The target was a Rieske 2Fe-2S domain-containing protein from Bacillaceae.

Target sequence: MNEMGGKLMEKHVLCDKEKLEIGDKEIFQVGRISIVLIRTEDGFHAMRNVCPHQGGPLGKGALQGAALPSDVGEYCYDKKRDVLYCPWHHWDFDVKNGCSIRNPESVKVKTYKVSVEEESVVLYK

Starting nanobody, numbered sequentially along the chain: QVQLVESGGGLVQPGRSLRLSCAASGYIDDDSVMAWYRQAPGKQRELVASIFSNGFAYYADSVKGRFTISRDNGKNTVYLQMNSLKPEDTAVYYCNVMGTDYWGQGTQVTVSS

This is the structural model for those sequences.
């Protein structure tokens, strides 16, 4: 077992890093857990493959960028977030932290740490 | 491993209440969403309610206002309070860690006069 952030973590090799291009996503079964792996310009991200709204498969939804809303008297320049939309009711989640765009304080999808090790994408859980 | 055990099902008359419990053993991370699903004969399993560790909850339209999901993190237990029960609520009710294959065995709820 490998340590990450002071915790003992299980290492799981998901795929070759070249399997996904930027903008691609793929669903993996890791033991008893369904996970969507997402590649963006910032690298790889992993989320539990379920929308907490009605249980929809997040990995079947659309991956798109979104502009962040700005406060009064403030401009939100060049803020682009990669957002995964649930295919059932279009709930939207930031792929980096799993937080709902519309309700970030209350609604979150579990995320997993991933890294590229020896040309492979590795998930830690 | 996570093991989930449901209890509290039974036969009740319409308009009555039942409270279901789901006791979890093993580790469930803080970010997991717990859920109740149900399956009536001949129908697909459907989500009834879900709850985050912070207590935020969602409900299917068919049960909204009648059912309340709650969670006791200290006891690692999730509850479903089912009020104003109707015959169409008859189903086997299952506890689940959302996005996983961790399911309980189910508990039967039958609403009949």
């Amino acid at each position: 077992m490998n340590e990450m952030g002071g915790k003992l973590m299980e290492k799981h090799v998901l795929c070759d890093k070249e399997k996904l291009e930027i903008g691609d996503k793929e669903i993996f079964q890791v033991g008893r857990i369904s996970i969507v792996l997402i590649r963006t310009e910032d690298g790889f991200h992993a989320m539990r493959n379920v929308c907490p709204h009605q249980g929809g498969p997040l990995g079947k939804g659309a991956l798109q960028g979104a502009a962040l809303p700005s406060d009064v008297g403030e401009y939100c320049y060049d803020k682009k977030r990669d957002v995964l939309y649930c295919p059932w009711h279009h709930w939207d989640f930031d792929v980096k932290n799993g937080c709902s765009i519309r309700n970030p304080e209350s609604v979150k999808v579990k995320t997993y740490k991933v890294s590229v090790e020896e040309e492979s994408v590795v998930l830690y859980k | 491993q996570v093991q989930l055990v449901e209890s509290g099902g039974g036969l009740v008359q319409p308009g009555r209440s039942l409270r279901l419990s789901c006791a979890a053993s093993g580790y469930i991370d803080d970010d997991s969403v717990m859920a109740w699903y149900r399956q009536a004969p001949g129908k697909q399993r459907e989500l009834v309610a879900s709850i985050f560790s912070n207590g935020f909850a969602y409900y299917a339209d068919s049960v909204k206002g009648r059912f309340t999901i709650s969670r006791d993190n200290g006891k690692n237990t999730v509850y479903l309070q089912m009020n104003s029960l109707k015959p169409e609520d008859t189903a086997v009710y299952y506890c689940n860690v959302m996005g996983t294959d961790y399911w309980g065995q189910g508990t039967q709820v039958t609403v009949s006069s």

All structures and binding outcomes were computed from modelled interfaces, not measured.

## Variant 1: Phe52Val

With Phe52Val in CDR2, the starting design was predicted to remain the better binder. Phe52 had rested against target Pro52 and Val107, whereas the variant could not be placed reliably on the target. Valine may have been too short to reach this nonpolar patch.

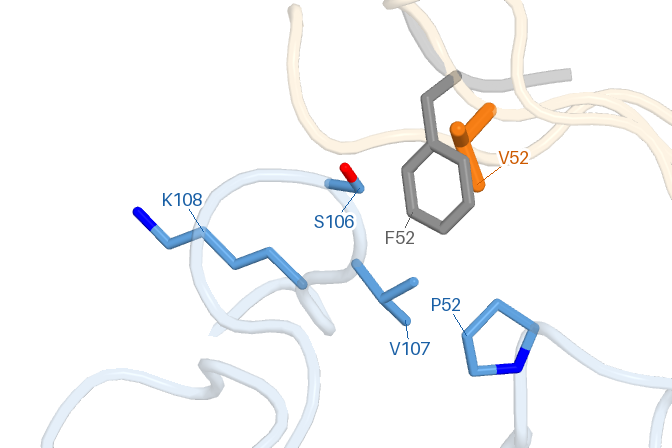
Phe52Val near target Pro52 and Val107, with the old side chain in gray, the new one in orange and target residues in blue. Dashes in these pictures mark polar contacts in a single prediction; the discussion ignores those that don't recur across predictions.

## Variant 2: Asp29Glu

Introducing Asp29Glu into CDR1 raised predicted binding. Asp29 had formed salt bridges with target Arg48 and Lys110. Glu29 kept the Arg48 bridge, exchanged Lys110 for Lys125, and both hydrogen-bonded to and lay against target Tyr112. The extra methylene probably let the carboxylate reach further across this basic patch. Among other shifts, the backbone of binder Asp30 gained a hydrogen bond to target Lys110, and binder Tyr58 moved from target Val107 to His53. This variant became the running best.

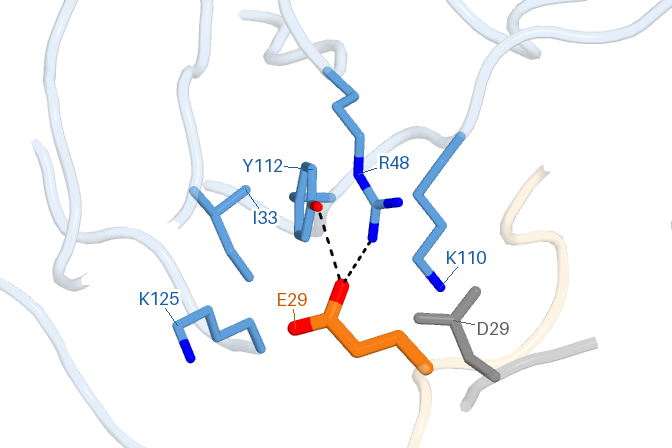
Asp29Glu with target Arg48, Lys110, Tyr112 and Lys125.

## Variant 3: Ser32Asn

When Ser32Asn was introduced into CDR1, modelled binding weakened. Asparagine preserved the serine's hydrogen bond to target Arg48, but binder Glu29 lost its salt bridge to target Lys125. The larger side chain may have disturbed the loop's fit, and Ser32 was retained.

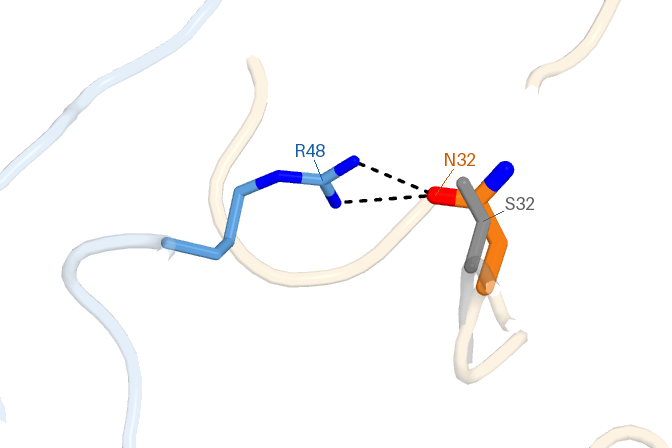
Ser32Asn beside target Arg48.

## Variant 4: Glu29Ser

With Glu29Ser in place, the binder was predicted to fall far short of the running best. Ser29 only grazed target Arg48 and Lys110, giving up the salt bridges and the Tyr112 contacts. Binder Asp30, Asn54 and Tyr58 also lost hydrogen bonds to the target. A short, neutral side chain apparently could not anchor CDR1 on the basic patch.

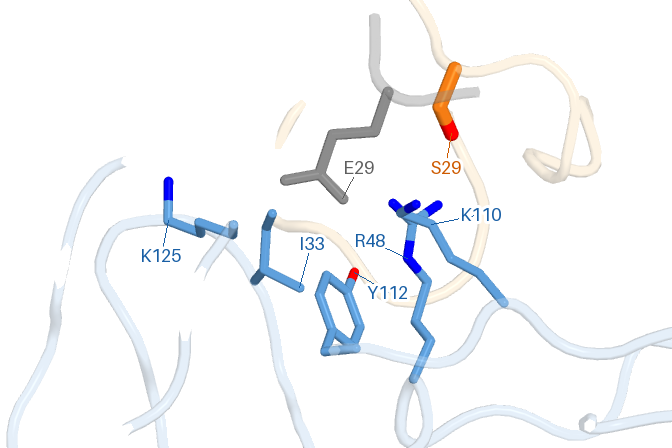
Glu29Ser with target Arg48, Lys110, Tyr112 and Lys125.

## Variant 5: Asp31Phe

For Asp31Phe in CDR1, the computed binding outlook was strongly negative. Asp31 had formed a salt bridge with target Lys108, which the phenyl ring merely brushed. The links from binder Glu29 to target Lys125 and from binder Asp30 to target Lys110 also disappeared, suggesting that this charge pair helped position the whole loop.

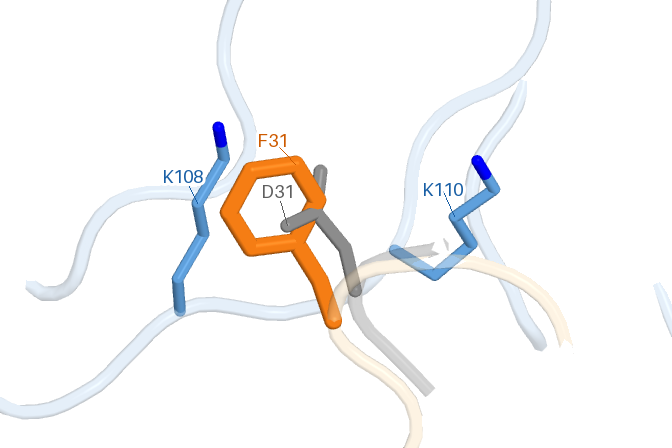
Asp31Phe near target Lys108 and Lys110.

## Variant 6: Met98Tyr and Gly99Ser

The variant combining Met98Tyr and Gly99Ser in CDR3 performed far worse than the running best in the predictions. Met98 had lain against target Val50 and Pro52, with its backbone hydrogen-bonded to target Arg48, while Gly99 had paired backbone to backbone with target Ser34. No dependable binding mode emerged. Added bulk may have crowded this stretch, but the variant did not separate the two mutations.

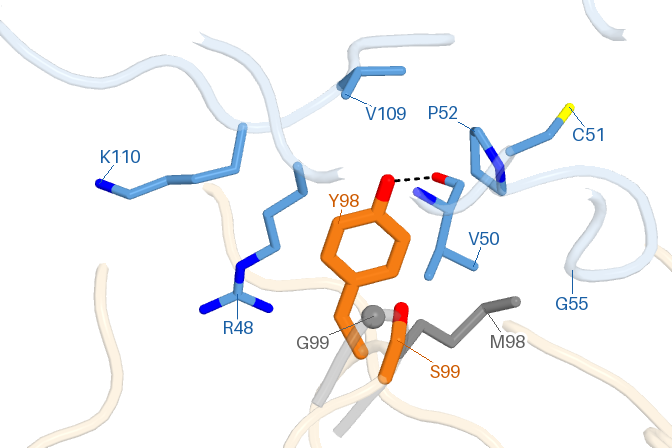
Met98Tyr and Gly99Ser near target Arg48, Val50 and Pro52.

## Variant 7: Ser32Arg and Met98Gln

With Ser32Arg and Met98Gln together, the running best was predicted to remain by far the better binder. Ser32 had hydrogen-bonded to target Arg48 and Met98 had covered target Val50 and Pro52, but the variant's placement was uncertain. The new arginine may have been repelled by target Arg48, and glutamine may have been too polar for the methionine's site. Either could have been responsible.

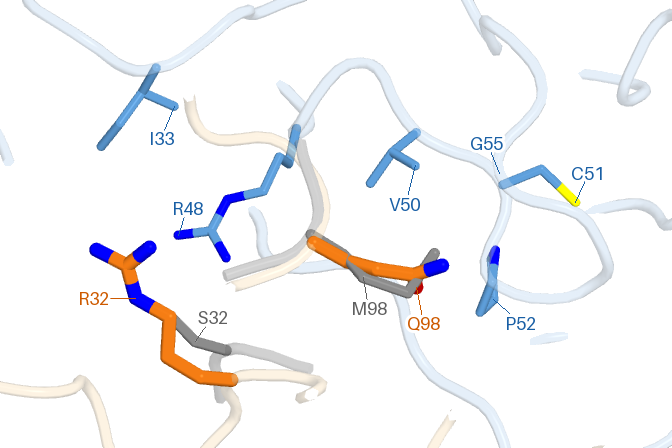
Ser32Arg and Met98Gln near target Arg48, Val50 and Pro52.

## Variant 8: Glu29Pro

Introducing Glu29Pro sharply lowered predicted binding, and no trustworthy complex was obtained. Proline lacked the carboxylate that had engaged target Arg48, Lys125 and Tyr112, and its ring may also have constrained CDR1 unfavorably.

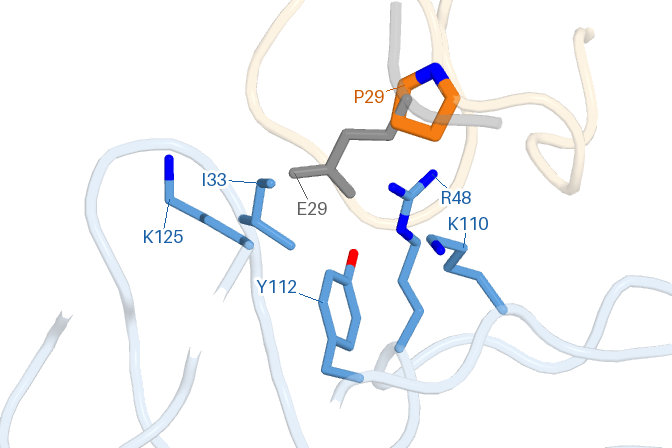
Glu29Pro with target Arg48, Tyr112 and Lys125.

## Variant 9: Tyr58Phe

When Tyr58Phe was introduced into CDR2, modelled binding improved. Tyr58 had hydrogen-bonded to target His53 and leaned on His53 and Trp91. Phe58 gave up the hydrogen bond but extended its packing to target Pro52 and Val107, and the backbone of binder Tyr59 gained a hydrogen bond to target Gln54. Removing the hydroxyl probably let the ring settle into this largely nonpolar site. The mutation joined Asp29Glu in the running best.

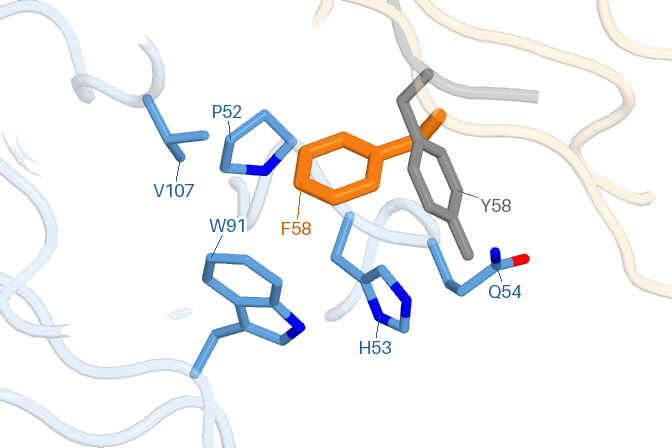
Tyr58Phe among target Pro52, His53, Trp91 and Val107.

## Variant 10: Met98Pro

With Met98Pro in place, the binder was predicted to underperform the running best. Pro98 retained the backbone hydrogen bond to target Arg48 and the contact with Val50, but no longer reached target Pro52. Binder Val33 lost touch with that residue too. Methionine's long, flexible side chain seemed better suited to covering this surface.

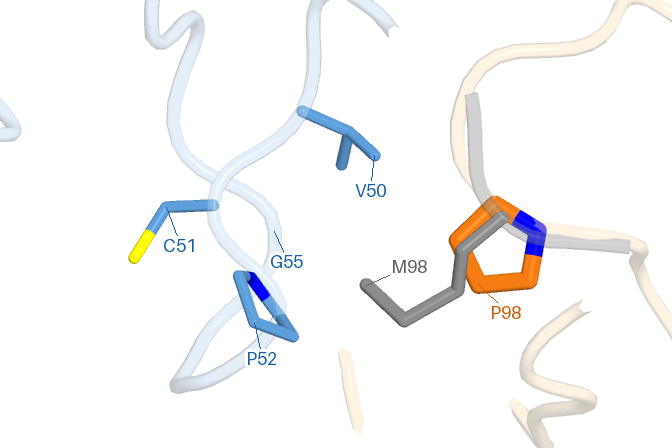
Met98Pro near target Val50 and Pro52.

## Variant 11: Tyr102Asn

For Tyr102Asn in CDR3, the computed binding outlook was negative. Both residues lay against target Arg32, so the contacts did not explain the decline. An aromatic ring may simply offer arginine a broader surface than a small amide does.

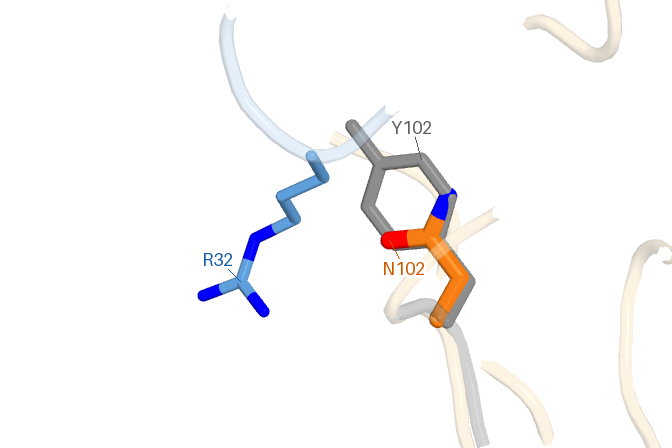
Tyr102Asn beside target Arg32.

## Variant 12: Asp101Asn

The Asp101Asn variant, altered in CDR3, was predicted to perform about on par with the running best. Asn101 lost the salt bridge to target Arg32 but kept the backbone hydrogen bonds and packing with it. The charge therefore appeared to contribute little. The running best was unchanged.

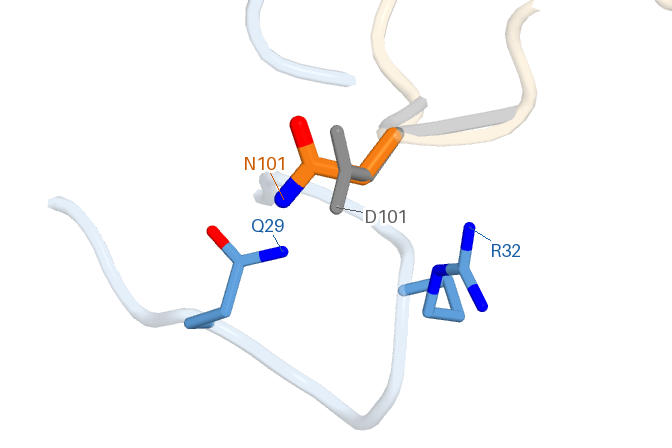
Asp101Asn near target Gln29 and Arg32.

## Variant 13: Tyr27Trp and Gly99Asn

With Tyr27Trp in CDR1 and Gly99Asn in CDR3, predicted binding fell far below that of the running best. Tyr27 had made no consistent target contact, whereas Gly99 had paired with the backbone of target Ser34. The variant had no well-defined position on the target. Crowding at binder position 99 was plausible, although an effect of the tryptophan could not be excluded.

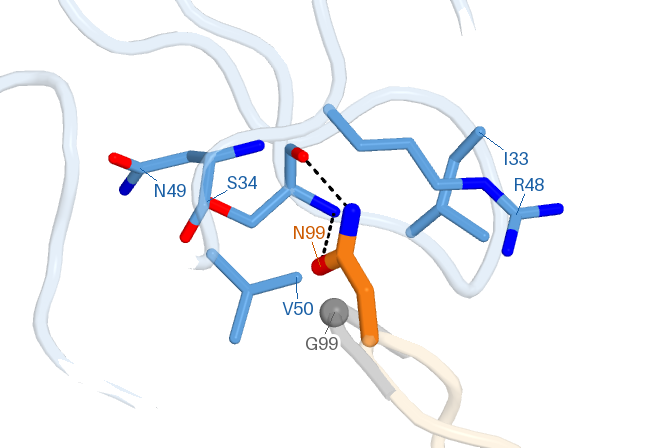
Gly99Asn near target Ser34, Arg48 and Val50.

## Variant 14: Gly99Ser

Introducing Gly99Ser alone lowered predicted binding. Ser99 kept the backbone pairing with target Ser34, added packing against target Arg48 and Val50, and hydrogen-bonded to the Val50 backbone. These gains did not account for the result; the loop may have needed glycine's small size or conformational freedom. The milder decline than in variant 6 suggested that Met98Tyr had added to the loss there, though the parent designs differed.

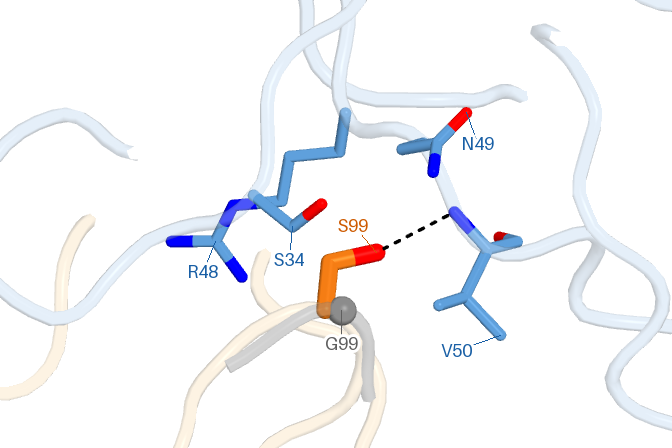
Gly99Ser with target Ser34, Arg48 and Val50.

## Variant 15: Glu29Leu and Asp101Leu

When Glu29Leu and Asp101Leu were introduced together, modelled binding weakened. Leu29 kept none of the glutamate's contacts with target Arg48, Lys110, Tyr112 and Lys125, and binder Asp30 lost its backbone hydrogen bond to target Lys110. Leu101 lost the salt bridge and a backbone hydrogen bond to target Arg32, but still paired with its backbone and packed against it. Given the earlier variants at both positions, losing Glu29 was the likelier cause.

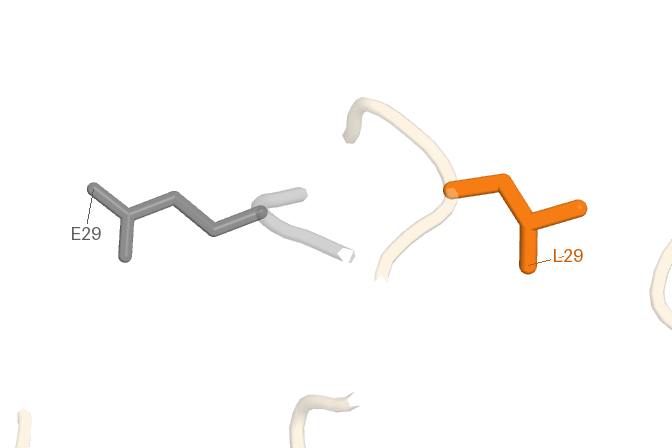
Glu29Leu, with the old binder laid onto the new pose and no target residue close enough to be drawn.

## Variant 16: Phe52Leu and Asp101Leu

With Phe52Leu and Asp101Leu in place, the binder was predicted to outperform the running best. Leu52 kept the phenylalanine's packing against target Pro52 and Val107, dropping only a contact with Lys108. Unlike valine, leucine was apparently long enough for this patch. Leu101 gave up the salt bridge to target Arg32 while preserving the backbone hydrogen bonds and packing. The contacts did not explain the gain, and neither mutation could be credited alone. Both were carried into the running best.

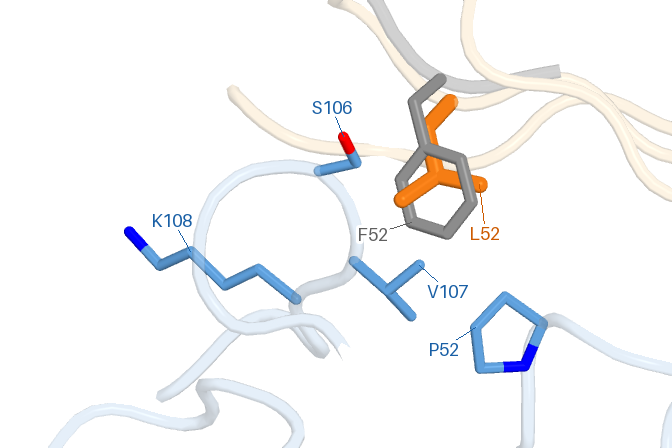
Phe52Leu near target Pro52, Val107 and Lys108.

## Variant 17: Ser50Arg and Tyr102Trp

For Ser50Arg in CDR2 combined with Tyr102Trp in CDR3, the computed binding outlook was strongly negative. Ser50 had hydrogen-bonded to the backbone of target Pro52, and Tyr102 had rested on target Arg32. No reliable bound arrangement was found. Arginine may have been too large for the serine's place, but the tryptophan's share was unresolved.

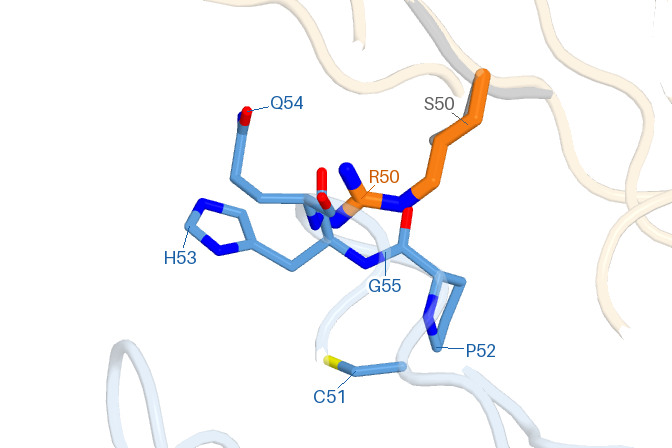
Ser50Arg near target Pro52, His53 and Gln54, with the variant laid onto the earlier design's pose.

## Final design and target preferences

The overall best was variant 16, carrying Asp29Glu, Phe52Leu, Tyr58Phe and Asp101Leu. It was predicted to bind far better than the starting design, with a confidently modelled interface.

Final sequence: QVQLVESGGGLVQPGRSLRLSCAASGYIEDDSVMAWYRQAPGKQRELVASILSNGFAFYADSVKGRFTISRDNGKNTVYLQMNSLKPEDTAVYYCNVMGTLYWGQGTQVTVSS

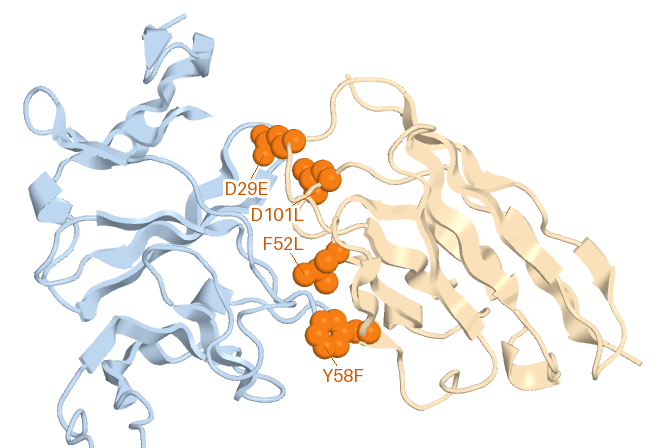
The final complex, with the target in pale blue, the binder in pale orange and side chains differing from the start as orange spheres.

The predictions favored acidic CDR1 residues against the target's basic surface: glutamate at binder position 29 for target Arg48, Lys125 and Tyr112, and aspartate at binder position 31 for target Lys108. Around target Val50, Pro52, Trp91 and Val107, they favored nonpolar side chains with sufficient reach, namely binder Leu52, Phe58 and Met98, supported by the untested Val33 and Phe56.

Small residues were preferred at binder Ser32 and Gly99, and possibly Ser50, all of which hydrogen-bonded to the target. At target Arg32, backbone bonding and packing appeared to matter more than charge: binder position 101 accepted neutral residues, and tyrosine was preferred to asparagine at 102.

The predictions argued against removing the acids at binder positions 29 and 31, shortening the side chains at 52 and 98 to valine and proline respectively, or enlarging those at 32 and 99, even when doing so added contacts.